Scientist: This site mixes an exposed strand edge, greasy helical surfaces and scattered charges. How does one minibinder satisfy all three? The target is a tail assembly chaperone from Eggerthellaceae.

Target sequence: MAKIIAFGKLFEPLDIELGDETVHARIDLRDSSVNKNWELLRSSREKMEAIQEAGKALESACGPEADKIAKDMADLMRPAICGAIGEQSYLEILVACGDGEPVQPEEANMVMALVFSEIEVAIIDRIKAFKDHKAAHYLKEIANAQPEPHKA

Starting binder: RRRRRRRIKIKDAYFFRSPGFSFPDKLKFLDMAMDLMDARVLLYMDDDDDAEENQEKLEKLSEEMVRFMEDLYERANEDDRRRRRRRRRRRR

Colleague: The complexes are computer models, so every structure and binding outcome is a prediction, not a measurement. Each variant is made from and compared with the baseline, the best design so far.

Scientist: Are M37E, R40H and L72Y together bad news for binding?

Colleague: Yes, predicted binding suffers. In the binder's first helix, M37 lies against target R45, F116, S117 and E120, and R40 meets target V121. L72, in its second helix, grazes target M110. The variant has no reliable pose. A carboxylate beside F116 and E120 seems unfavorable, but any of the replacements could contribute.

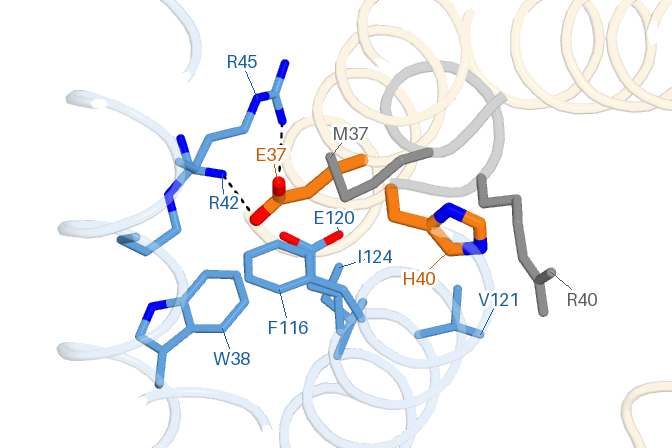
M37E and R40H near target R45, F116, E120 and V121, with old side chains gray, new ones orange and target residues blue. The close-ups each come from a single predicted structure, whose polar contacts are dashed; some don't hold up in repeat predictions, and the text doesn't count them.

Scientist: Do R5H, R6M and P19R loosen the binder's hold?

Colleague: No, the predicted hold is about the same, so the baseline stays. The binder's strand appears to slide along its partner: M6 takes up I8's former contacts with target I16, L114 and V115, while position 5 trades a salt bridge to target D15 for a hydrogen bond to E17. Loop position 19 makes no lasting contact either way.

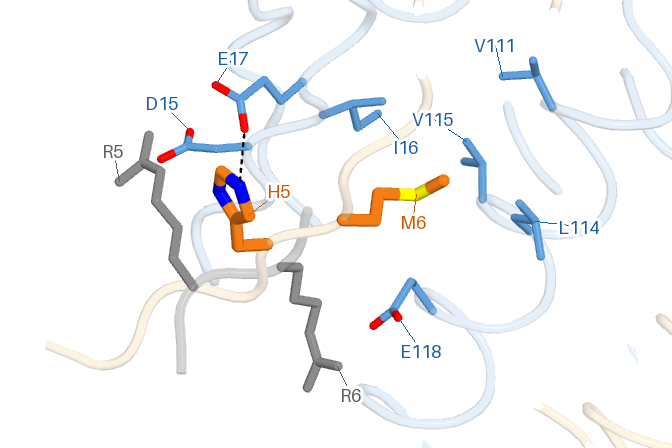
R6M and R5H, with the old binder laid onto the new pose, near target D15, I16, E17 and L114.

Scientist: What would you anticipate from R6K, R40L and M69F?

Colleague: A decline in predicted binding. Binder R6 forms salt bridges with target E12 and D125, R40 touches target V121, and second-helix M69 skims target L114. Lysine keeps the charge at position 6, but without a dependable pose the cause stays open.

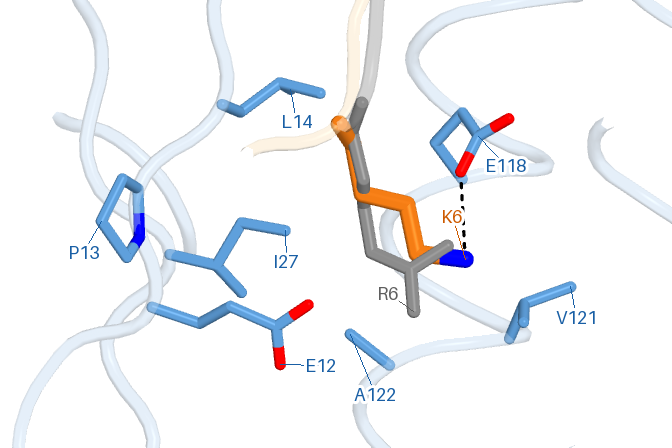
R6K near target E12, L14, I27 and V121.

Scientist: Is R6Y harmful or helpful to the complex?

Colleague: Helpful in the prediction, and it enters the baseline. Tyrosine gives up both salt bridges, yet hydrogen-bonds to target D125, keeps the backbone pairing with D15 and adds I27 to its packing against L14, V121 and A122. A ring with a polar tip plausibly suits this greasy patch with an acidic rim.

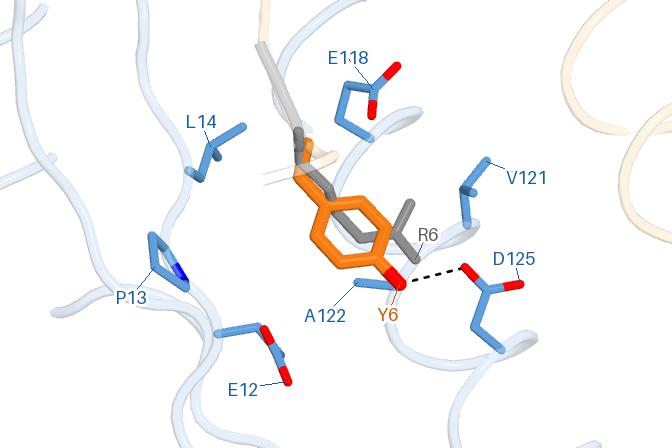
R6Y among target E12, L14, V121 and D125.

Scientist: Does M34F spell trouble?

Colleague: No, predicted binding rises, and F34 is carried forward. This first-helix position still rests on target R45 and M48, though it loses contact with E49 and a backbone hydrogen bond to R45. The rigid ring may fill the space better, but the contacts alone don't explain the gain.

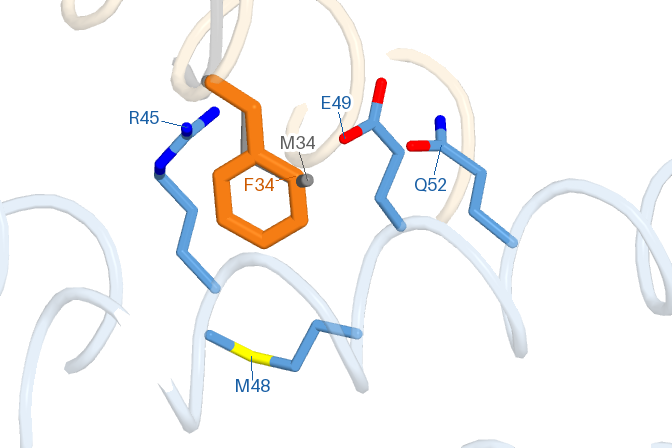
M34F beside target R45, M48, E49 and Q52.

Scientist: Do P19K, K26Q and L27Q weaken the grip?

Colleague: No, the modelled grip becomes firmer, and all three join the baseline. Binder K19 forms a salt bridge with target E107, and its loop neighbor S18 gains hydrogen bonds to the target backbone. In the helix, Q26 eases away from target M110, and Q27 trades packing on target Q52, G55 and K56 for a backbone hydrogen bond to Q52. Anchoring the loop may be the benefit, though no replacement is isolated.

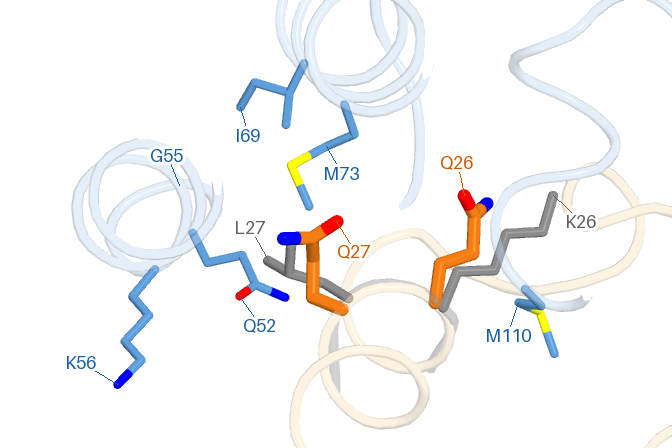
L27Q and K26Q near target Q52, G55, K56 and M110.

Scientist: What should I expect from S22F, F29I and L30H?

Colleague: A large drop in predicted binding, with no trustworthy pose. Binder S22, in the loop, has no stable contact, but helical F29 and L30 cover target M110, A113 and L114. Shrinking one and making the other polar probably spoils that hydrophobic fit.

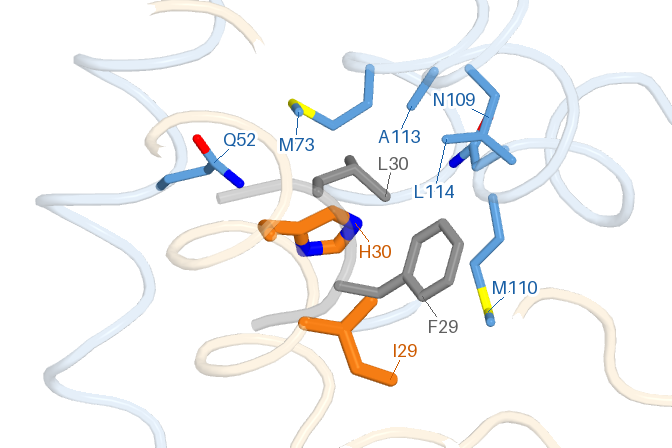
L30H and F29I, laid onto the earlier design's pose, near target M110, A113 and L114.

Scientist: Do R7G, F23H and L30F help or harm?

Colleague: They harm the modelled complex. Glycine removes the strand's salt bridge to target E17 and may make it floppier. Helical H23 keeps phenylalanine's contacts with target A61, A66 and I69, but is more polar than those partners. F30 leaves target M110 and reaches M73 and M77. The blame can't be divided here.

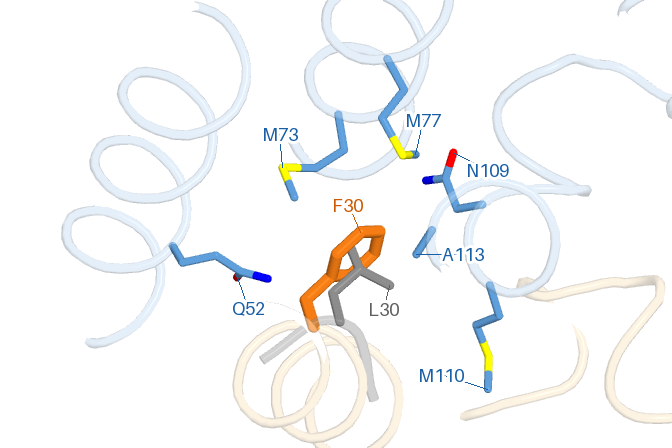
L30F near target M73, M77, N109 and A113.

Scientist: Are S18K, D35E and Y44F bad news?

Colleague: No, the prediction is neutral, and the baseline stands. K18 touches target E107 but loses serine's hydrogen bonds, while binder R17 gains a possibly compensating salt bridge to target D99. Along the helix, E35 still only brushes target R45, and F44 keeps tyrosine's packing on target I124 and K128.

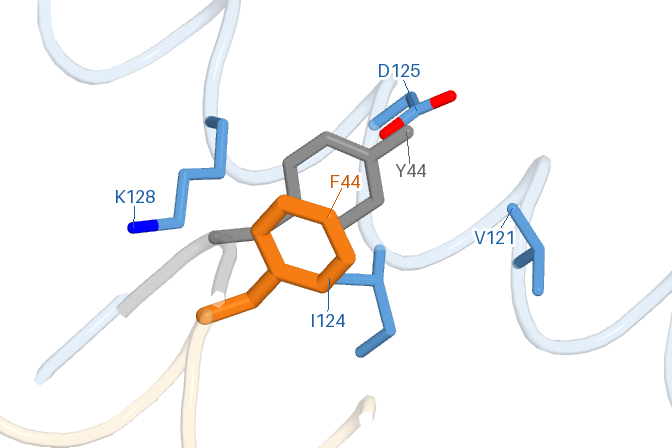
Y44F beside target I124, D125 and K128.

Scientist: Does F15E reduce the hold?

Colleague: Yes, the predicted hold is reduced. Binder F15 only skims target M110 and V111, and glutamate finds no stable partner. Nearby, binder F16 loses target L18 and C97, and S18 loses its backbone pairing with target E107. I infer that a lightly touching residue can still shape its loop.

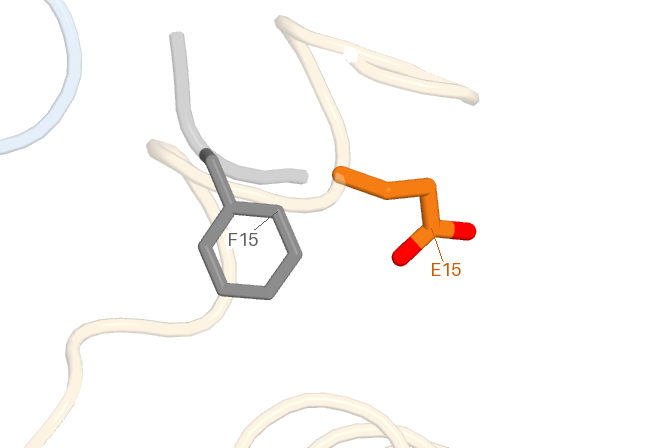
F15E, with the old binder laid onto the new pose and no target residue close enough to draw.

Scientist: How would I10T, S18H and Y44L fare?

Colleague: Essentially no change is predicted, so they aren't kept. On the strand, T10 loses target L114 and the pairing with G19, but adds a hydrogen bond to E17's backbone. H18 lets go of the target, while L44 stays on target I124 and swaps K128 for D125. New packing elsewhere may offset the losses.

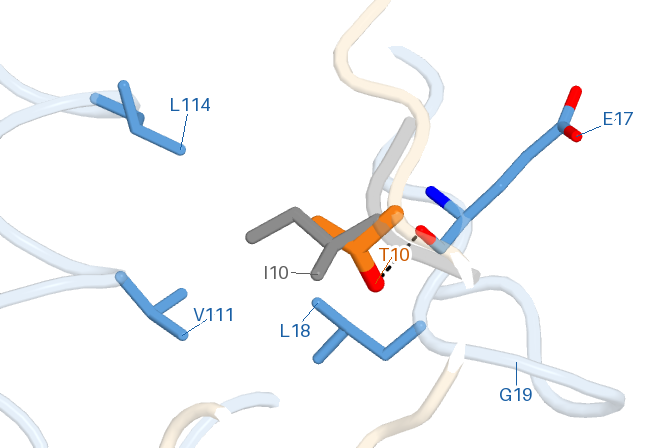
I10T near target E17, L18, G19 and L114.

Scientist: Are S18R, P24M and M45I helpful or harmful?

Colleague: Harmful, by prediction. Arginine loses serine's hydrogen bonds to the target backbone at E107, N109 and M110, while helical positions 24 and 45 make little or no contact before or after. Other variants lose S18 without a net cost, so that loss isn't a sufficient explanation.

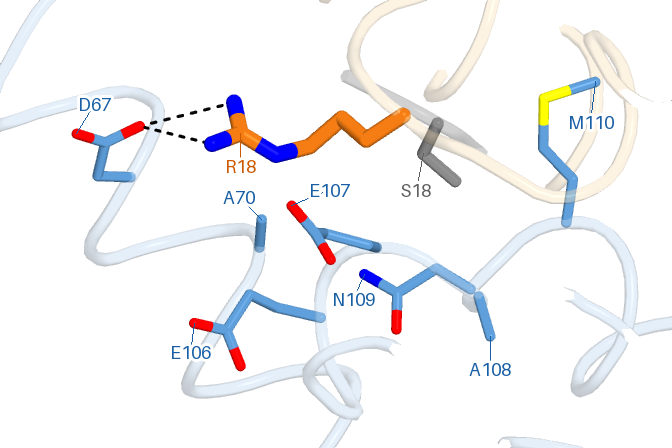
S18R near target E106, E107, N109 and M110.

Scientist: Does binding suffer with I8Q, R17Q and Q26M?

Colleague: Yes, predicted binding suffers badly, and no convincing pose emerges. Binder I8 pairs with the target strand and tucks against I16, L114 and V115, so burying an amide there is my main suspect. Changing R17, which touches target V103, or Q26, which grazes target M110, could also matter.

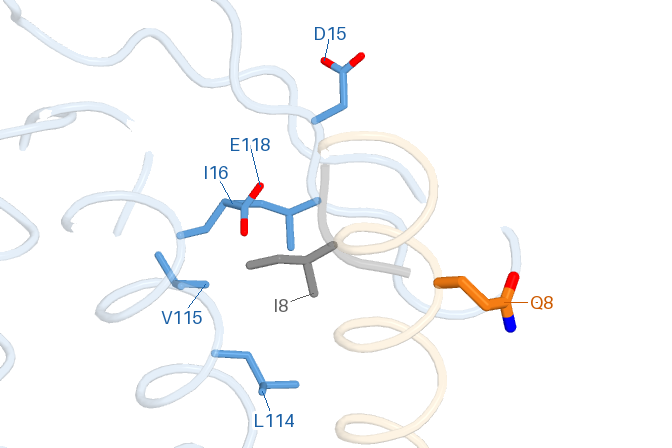
I8Q, laid onto the earlier design's pose, near target I16, L114 and V115.

Scientist: Do R7K, F23M and L30F loosen the grip?

Colleague: Yes, the computed grip weakens. K7 preserves the salt bridge to target E17, and F30 again reaches target M73 and M77, but M23 keeps only target A66, losing A61 and I69. Both variants replacing F23 decline, which suggests that its large nonpolar ring is useful.

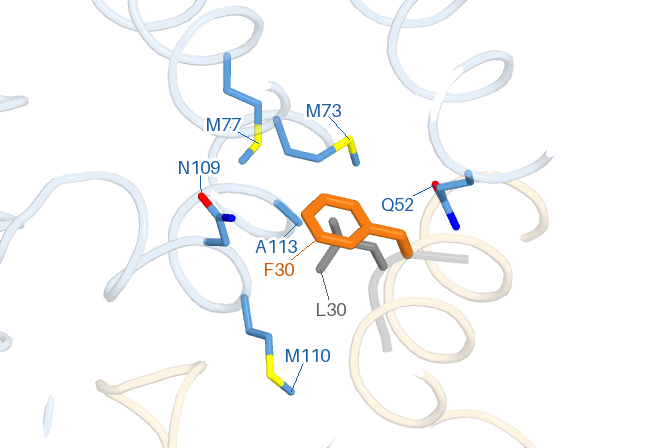
L30F near target Q52, M73, M77 and A113.

Scientist: What do you anticipate for R17F, L42F and L72F?

Colleague: A steep decline in predicted binding. F17 moves from target V103 to C97 and M110, F72 also settles on M110, and helical position 42 stays out of contact. The pose shifts, and binder F16 loses target L18 and C97. The added rings may crowd the loop out of place.

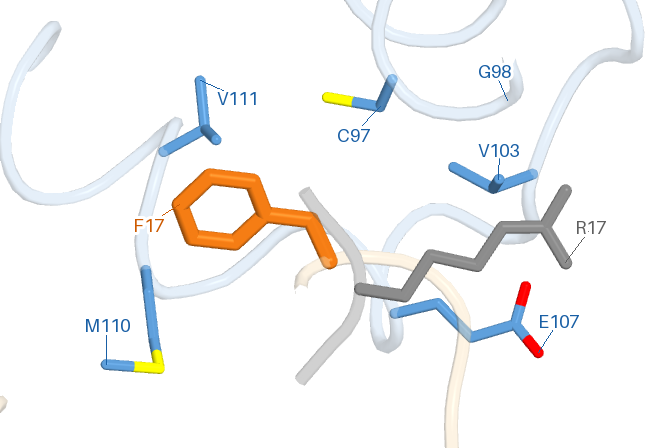
R17F near target C97, V103 and M110.

Scientist: Do I8V, A33V and M45L harm or help?

Colleague: They help in the model and become the baseline. V8 retains isoleucine's strand pairing and hydrophobic contacts. In the helix, V33 rests on target A113, which alanine hardly reaches, and L45 engages target W38, I124 and I127, where methionine has no lasting contact. Fuller nonpolar packing is a likely reason, though the credit belongs to the set.

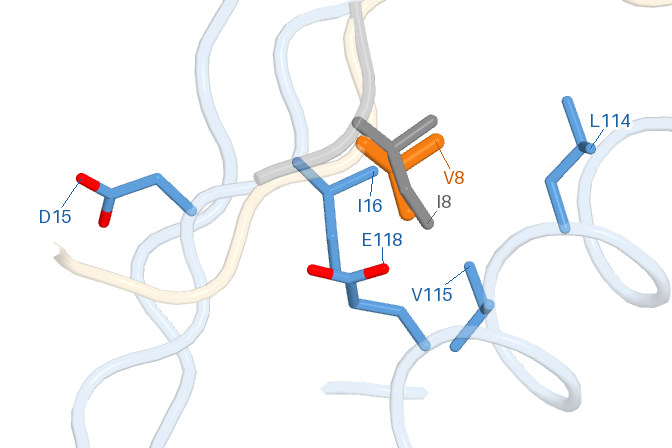
I8V among target I16, L114, V115 and E118.

Scientist: Is L30F alone bad news?

Colleague: No, it's predicted to be neutral, so leucine stays. The ring gains target M48 and M77 but gives up M110, apparently an even trade. That points toward positions 7 and 23 in the earlier declines with L30F, although the baseline differs.

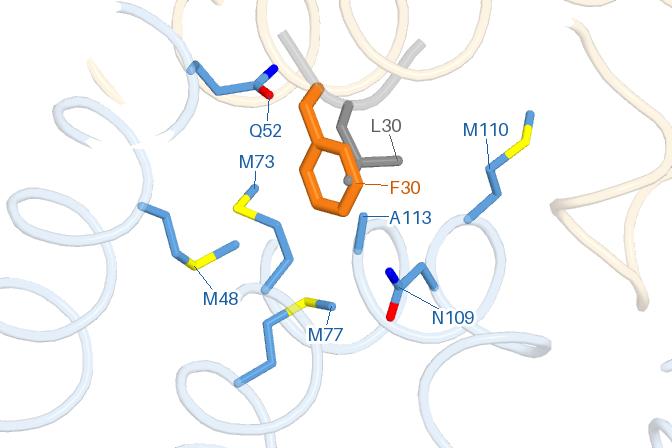
L30F near target M48, M73, M77 and M110.

Scientist: Which design comes out best overall?

Colleague: The one carrying R6Y, I8V, P19K, K26Q, L27Q, A33V, M34F and M45L. It is predicted to bind far better than the start, with a confidently modelled interface.

Final binder: RRRRRYRVKIKDAYFFRSKGFSFPDQQKFLDMVFDLMDARVLLYLDDDDDAEENQEKLEKLSEEMVRFMEDLYERANEDDRRRRRRRRRRRR

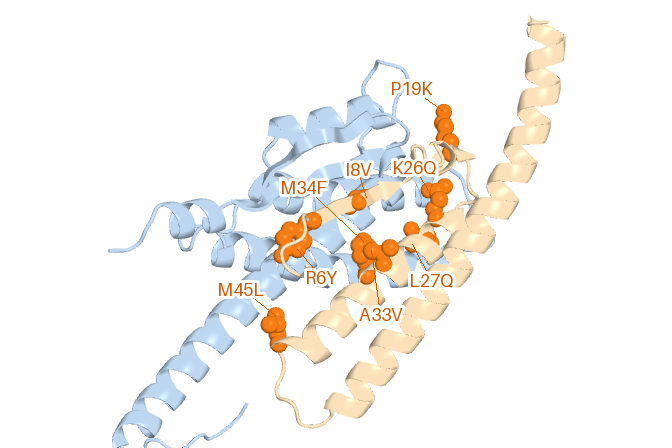
The whole final complex, with the target pale blue, the binder pale orange and side chains that differ from the start as orange spheres.

Scientist: So what does this target want from a binder?

Colleague: The predictions favor a strand paired with target D15, E17 and G19, carrying tyrosine at binder position 6 and a branched hydrophobic side chain at 8. In the loop, they favor keeping F15 and the packing of F16, with S18 and K19 beside target E107, though serine is replaceable in some combinations.

Along the binder's helix, the favored design has aromatic rings at 23, 29 and 34, leucine or phenylalanine at 30, and nonpolar side chains at 33, 37 and 45. At the rim, binder D38 pairs with target R42 and R45, and binder R40 with target E120. Much of this rests on grouped replacements, but the predictions argue against polar side chains at 8, 23, 30 and 37, an acid at 15, and piling extra rings around target M110.